# Shaping a minibinder against LpqN

A phenylalanine on a strand of the mycobacterial lipoprotein LpqN offers a binder a broad, oily ring to gather around. Here a 66-residue minibinder is altered to explore that site. Nothing was made or tested in a laboratory: all structures and binding outcomes are predictions.

Target: MPTPAGTGEATRASVSDPAAPRITITVPEGWSSTPGQGSTALTLTGPEGTSGEVTIVKTDLEPAEAFTQYNDELFARSDFSVVNTLPAEFCGFSGQRLFGTWADAPGEGIDFANRITHIWTNTGNYLVTIHLQGPNTSADLAAAKDTLLADFPIVIP

Starting binder: GYEPHLSMSPEEWSELSEEEQKLVRDMIEYNVKEILKEGIDPKKEVPVPVGVKKNGEDRVYNLHFQ

Predicted structure:
């Protein structure tokens, strides 16, 4: 399997559900990962208050409905928000890249960048999310997002 | 350049405090810069939704470019 785009440490993200897909992301220098619990496959910590997580969640929803639900949850996070949406299909799986801002107070915005992918398997469907965020004063999110949100290897059991 | 326009009525806008209005303007200005950094032509893209929660109500407005 070729190394994912960007530089960093190839890191497996998985959950206890044996039917769930497993993915490999590249964790760039300055970031670290910790295995998660439940549907959270990885927790990510970066410089300057940046953070993230990878989730792998079984869903009965079709791609459009799953993506709409995820988008609604981003809007629900803050009283003031912007959510930009771009298509991000790869390997035949529907997906979106999402980026924007949550603003709770003047001068205290939180930027986010996401990649969400709907993966169909013989035993069920899964929404895989990579969520990144950081203070809008930090360049570290922008520097890492291309590597962390790149197309990723997928293993379906 | 691009001139962003938020699809919020003047009446709805006036329901926001001056502090909230500044917060919304700053958020929009920042995200316009991020859209441009991504190489996206805002005149050729679908309007960008902006979420506002006020007085227990959730509203979504569209940011348009001209």
């Amino acid at each position: 399997m070729p190394t994912p785009a960007g530089t960093g440490e190839a890191t497996r993200a998985s959950v206890s559900d044996p039917a769930a897909p497993r993915i490999t992301i590249t964790v760039p220098e300055g970031w670290s990962s910790t295995p998660g619990q439940g549907s959270t496959a990885l927790t990510l910590t970066g410089p300057e208050g940046t953070s993230g997580e990878v989730t792998i969640v079984k869903t009965d929803l079709e791609p459009a409905e799953a993506f709409t639900q995820y988008n609604d949850e981003l809007f629900a996070r803050s009283d003031f928000s912007v959510v930009n949406t771009l298509p991000a299909e790869f390997c035949g799986f529907s997906g979106q890249r999402l980026f924007g801002t949550w603003a709770d107070a003047p001068g205290e915005g939180i930027d986010f960048a996401n990649r969400i992918t709907h993966i169909w398997t013989n035993t069920g469907n899964y929404l895989v999310t990579i969520h990144l965020q950081g203070p809008n004063t930090s360049a570290d999110l922008a520097a890492a997002k291309d590597t962390l949100l790149a197309d990723f290897p997928i293993v379906i059991p | 350049g691009y001139e962003p326009h938020l699809s919020m009525s003047p009446e709805e806008w006036s329901e926001l405090s001056e502090e909230e209005q500044k917060l919304v303007r700053d958020m929009i200005e920042y995200n316009v810069k991020e859209i441009l950094k991504e190489g996206i032509d805002p005149k050729k893209e679908v309007p960008v939704p902006v979420g506002v929660k006020k007085n227990g109500e959730d509203r979504v407005y569209n940011l348009h470019f001209q």

That phenylalanine is the target's F80. The binder's second helix lies across it and reaches toward F99, while its second strand pairs with the target backbone at D79, S81 and V83. Throughout, residues numbered up to 66 are the binder's, and higher numbers are the target's. Each candidate is compared with the baseline, the best design so far.

## M to L at position 27, Y to H at 30, E to D at 45

Carrying these swaps, the binder is predicted to bind better. On the helix, L27 keeps methionine's nonpolar contact with F80 and trades V82 for A103. H30 retains the hydrogen bond to D111 and also reaches N136, while loop position 45 has no lasting contact. Credit cannot be divided, and all three enter the baseline.

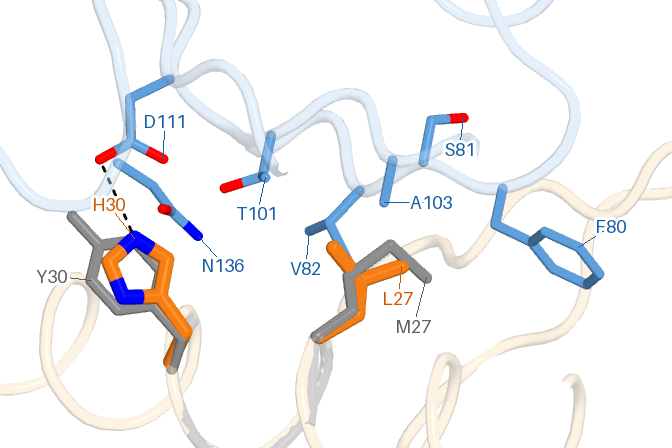
Swaps at 27 and 30 near F80, T101 and D111, with old side chains gray, new ones orange and target residues blue. Dashes in these pictures mark polar contacts in a single prediction; some don't hold up in repeat predictions, and the text doesn't count them.

## I to F at position 35, K to N at 53

The predicted consequence is weakened binding. The larger F35 adds V82 to its neighbors N84 and F99. On the strand, N53 keeps its backbone pairing with D79 and hydrogen-bonds to the F75 and S78 backbone. These added contacts leave the decline unexplained.

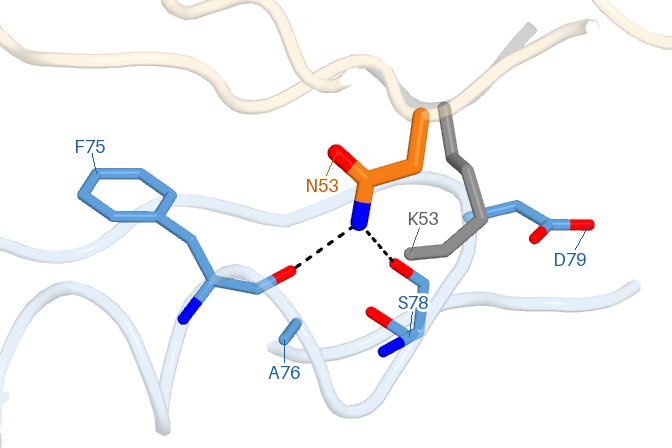
K to N at position 53, with F75, S78 and D79.

## E to F at position 19, L to N at 23

With these changes, no net effect on binding is expected. F19 extends from P106 to A105, and N23 stays against F80 while hydrogen-bonding to the backbone of A103 and D104. Those bonds may offset the loss of leucine's oily surface. The baseline stays.

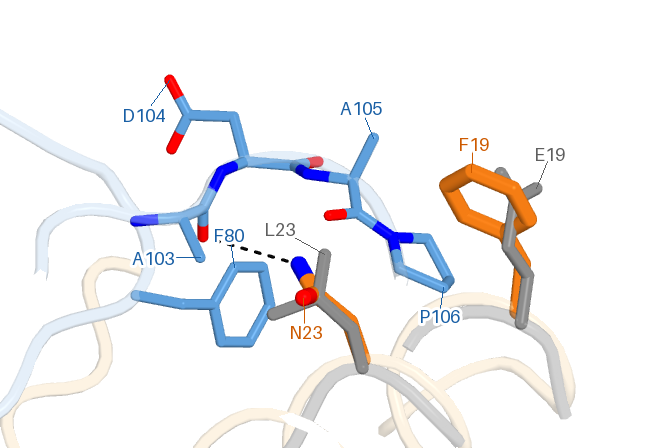
Swaps at 19 and 23, with F80 and residues A103 to P106.

## E to D at position 20, V to A at 24, I to A at 35

Carrying these shorter helix side chains, the binder is greatly impaired in predicted binding. D20 and A24 still meet F80, but A35 loses N84 and only grazes F99. Thinner packing at both patches is a plausible cause.

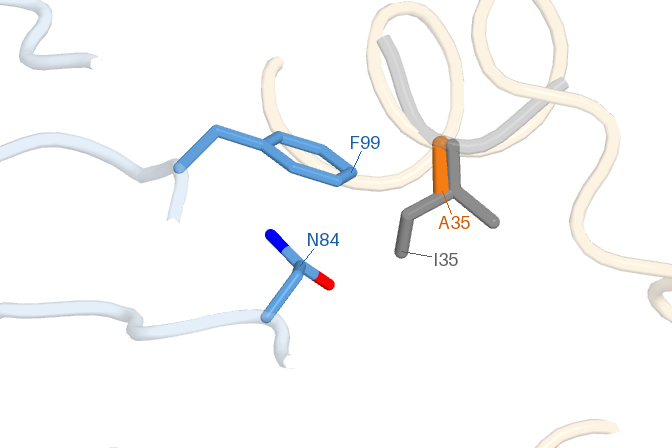
I to A at position 35, with N84 and F99.

## V to E at position 52

The modelled consequence is sharply weakened binding. Valine rests against F80, whereas glutamate finds no stable partner. The binder moves, losing the backbone bonds from P49 to V83 and G51 to S81. A charge seems poorly suited to this spot beside the ring.

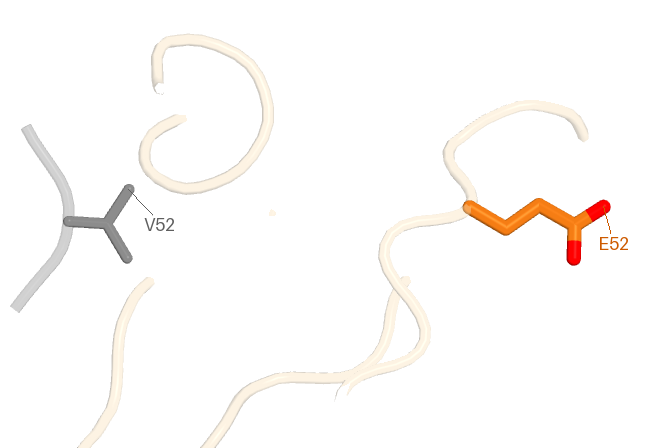
V to E at position 52, with the old binder overlaid on the new pose.

## H to Y at position 30, L to E at 36, K to R at 53

What follows these swaps is a predicted impairment. Y30 hydrogen-bonds to N136 instead of D111, and E36 makes no persistent contact. R53 gains a salt bridge with D79, yet N31 loses its bond to T101 and I35 leaves N84. No single cause can be separated out.

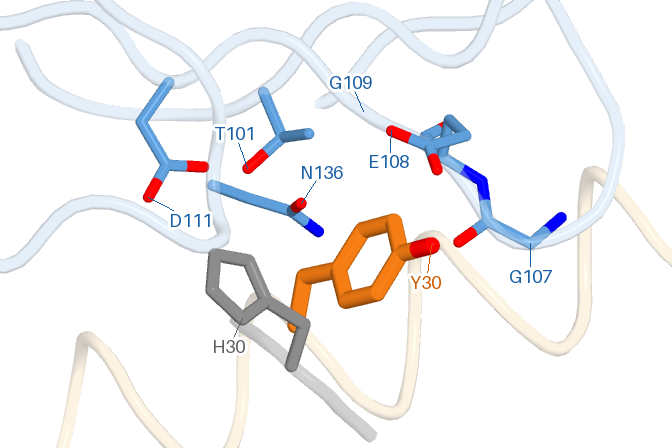
H to Y at position 30, with T101, D111 and N136.

## L to K at position 27, E to Y at 34

With this pair, the binder is expected to bind much more weakly. K27 abandons F80 and hydrogen-bonds to T101, while Y34 bonds to R97. The binder repositions, and V24 also leaves F80, suggesting that the new polar contacts cannot replace the nonpolar cluster.

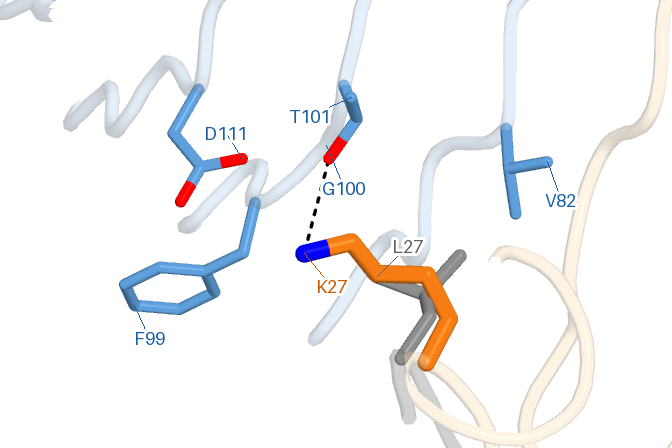
L to K at position 27, with V82, T101 and D111 and the old binder overlaid on the new pose.

## E to Y at position 20, V to F at 24, V to M at 60

The computed consequence is greatly weakened binding. Y20 and F24 still touch F80, and M60, on the third strand, still touches F75. The contacts offer no explanation, although the larger side chains may crowd the site.

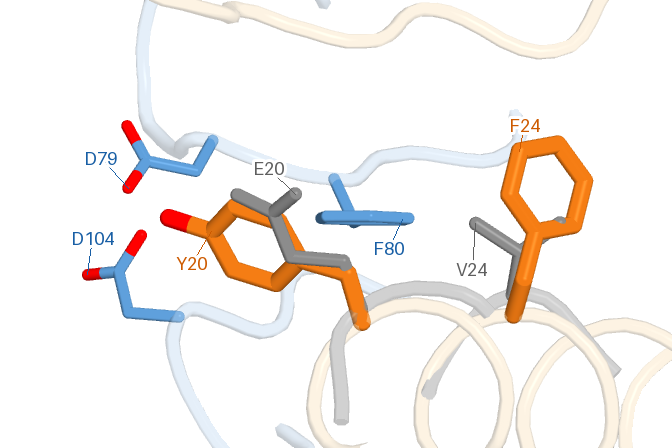
Swaps at 20 and 24, with D79, F80 and D104.

## E to K at position 19, I to T at 35

These changes have no net effect on predicted binding. K19 only brushes P106. T35 loses N84 but holds F99, perhaps because threonine keeps a branched shape. Neither swap is retained.

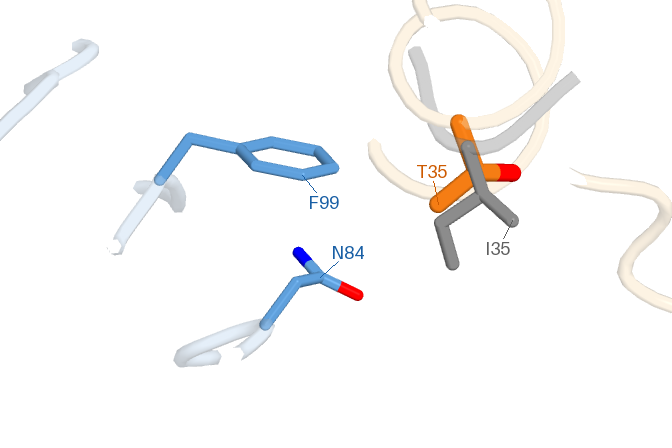
I to T at position 35, with N84 and F99.

## E to M at position 20, K to E at 53

Carrying these swaps, the binder is severely impaired in modelled binding. M20 moves from F80 to P106, and E53 loses the backbone pairing with D79. The binder settles differently, also breaking the bond from P49 to V83. Repulsion between E53 and the acidic D79 may contribute.

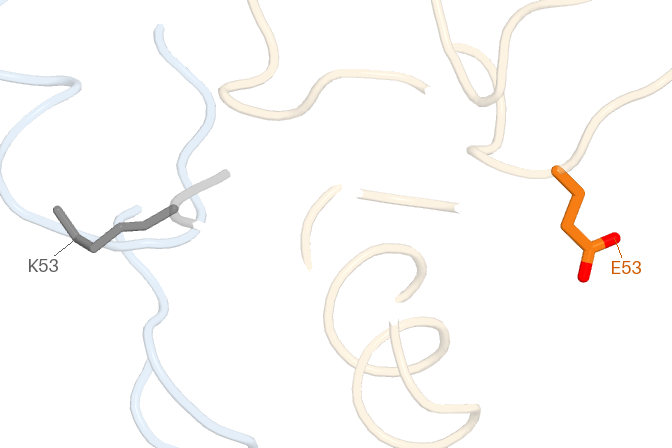
K to E at position 53, with the old binder overlaid on the new pose.

## E to D at position 20, K to P at 53

The expected consequence is much weaker binding. D20 remains on F80. P53 touches D79 and F80, but the backbone bond to D79 disappears and the binder is displaced. Proline has no backbone NH to donate, which makes it the likelier cause.

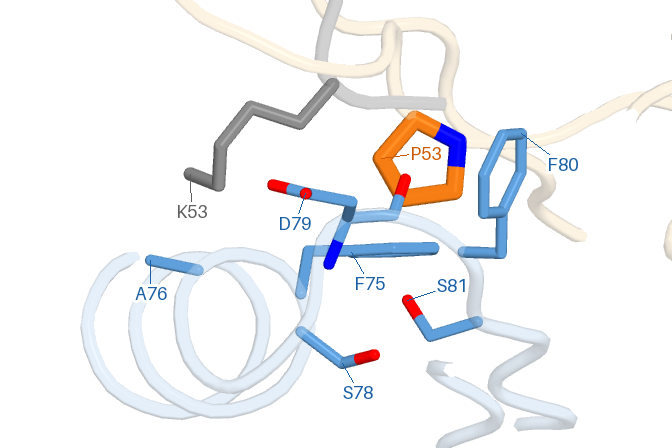
K to P at position 53, with S78, D79 and F80.

## L to R at position 27

What follows this lone swap is a large predicted impairment. R27 forms a salt bridge with D111 and a hydrogen bond to T101 but leaves F80. As with lysine, the binder shifts and V24 loses the ring. A long, positively charged side chain here appears to draw the helix off its nonpolar seat.

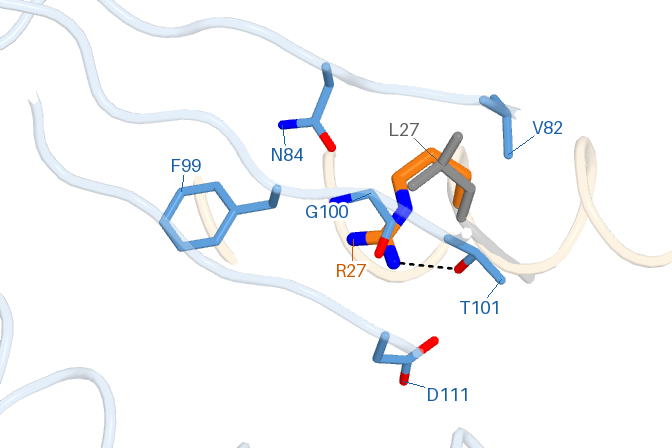
L to R at position 27, with F99, T101 and D111 and the old binder overlaid on the new pose.

## E to Y at position 34

Carrying this swap alone, the binder is essentially unchanged in predicted binding. Y34 keeps F99, adds G100 and D111, and bonds to the F112 backbone, while N31 loses T101. The swap is not kept, but its neutrality implicates K27 in the earlier pairing.

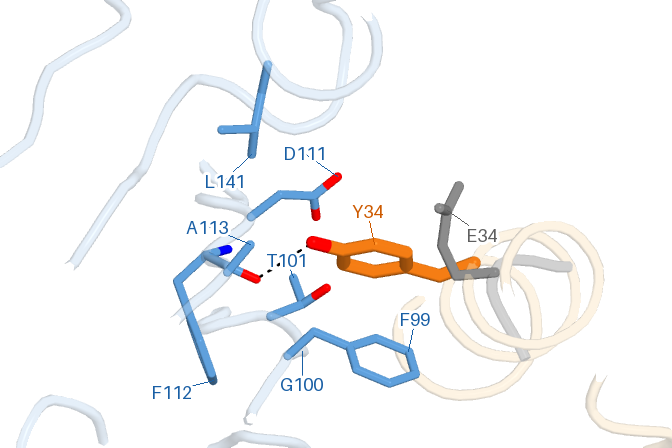
E to Y at position 34, with F99, D111 and F112.

## P to L at position 49

The predicted consequence is greatly strengthened binding. Like proline, L49 touches F75 and pairs with the V83 backbone. The gains lie next door: P47 forms a backbone bond with T85, and V48 meets N84. Removing proline's rigid ring probably lets the strand pair farther along the target. L49 joins the baseline.

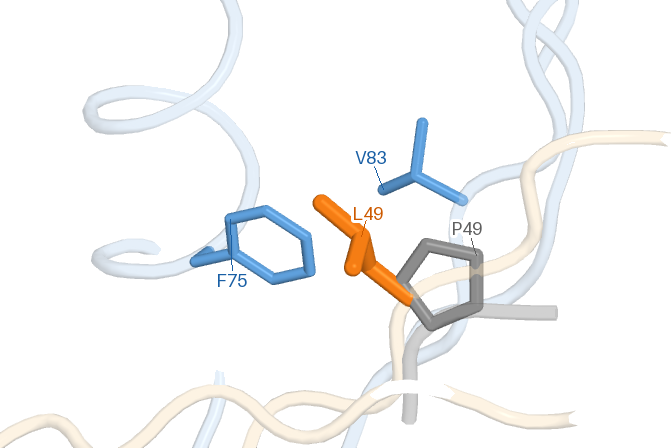
P to L at position 49, with F75 and V83.

## L to V at position 23, V to T at 24, V to A at 52

These swaps bring a large impairment in computed binding. V23 and A52 keep their partners with smaller side chains, while the more polar T24 scarcely reaches F80. All three border the ring, so together they probably cover it less well.

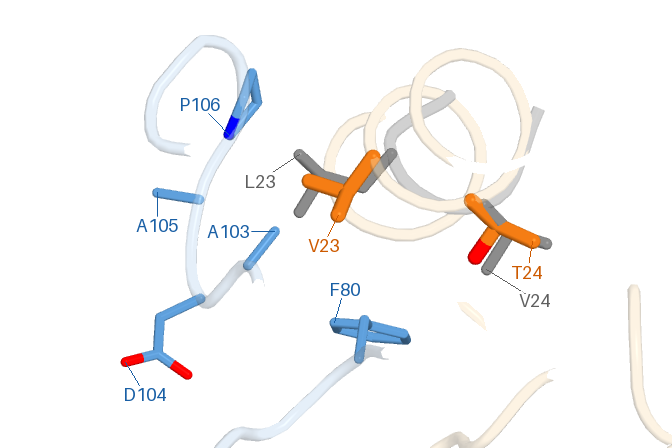
Swaps at 23 and 24, with F80, A105 and P106.

## P to T at position 47, L to K at 49

With this pair, the binder is predicted to bind better. T47 keeps the backbone bond to T85, and K49 keeps both F75 and the V83 pairing. Elsewhere, N31 regains T101. Threonine suits strands, and lysine's hydrocarbon stem can lie against a ring, though neither effect is isolated. Both enter the baseline.

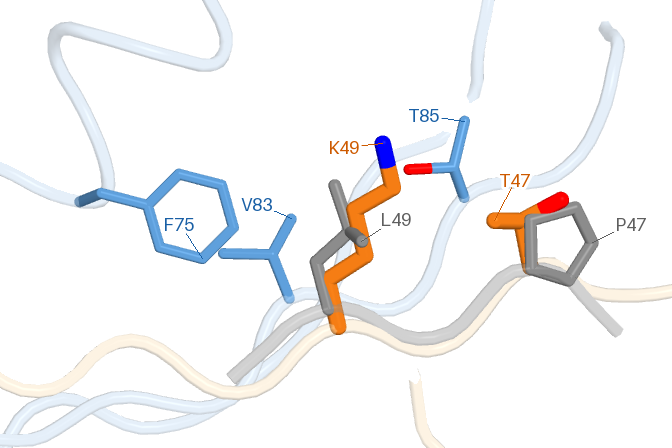
Swaps at 47 and 49, with F75, V83 and T85.

## L to A at position 23, D to R at 58

The expected consequence is preserved binding. A23 loses A105 but still meets F80 and P106. On the third strand, R58 adds a bond to the F75 backbone, while K53 loses its bond to A76. Gains and losses may cancel, and the baseline stays.

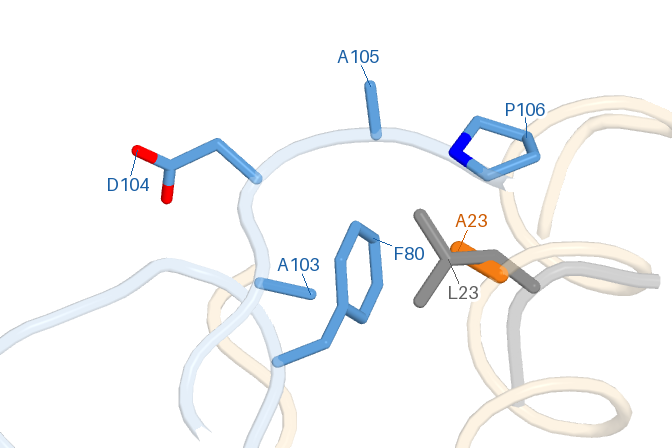
L to A at position 23, with F80, A105 and P106.

## What the predictions favor

The best design carries L27, H30, D45, T47 and K49. It is predicted to bind far better than the start, with a confidently modelled interface.

Final binder: GYEPHLSMSPEEWSELSEEEQKLVRDLIEHNVKEILKEGIDPKKDVTVKVGVKKNGEDRVYNLHFQ

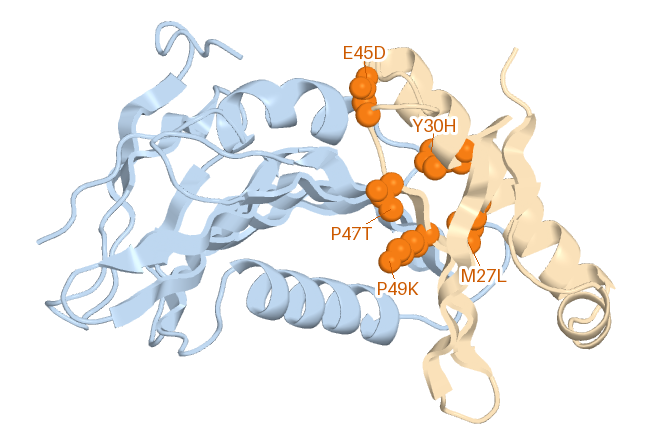
The final complex, with the target pale blue, the binder pale orange and changed side chains as orange spheres.

The predictions favor a snug nonpolar cluster around the target's F80, built on the binder's V24, L27 and V52. Avoid lysine or arginine at 27 and glutamate at 52. Combined swaps that shrink or enlarge several residues around the ring also fare badly.

They also favor extended backbone pairing, from binder positions 47, 49, 51 and 53 to the target's T85, V83, S81 and D79. Avoid proline at 49, where leucine or lysine can rest on F75. Keep lysine at 53, since every candidate replacing it does worse, though always alongside other swaps.

Along the helix, the favored design has H30 bonding to D111 and a branched residue at 35 against F99, while 19, 23 and 34 appear more tolerant. Extra salt bridges do not raise predicted binding in these candidates, so covering F80 and pairing the strand come first.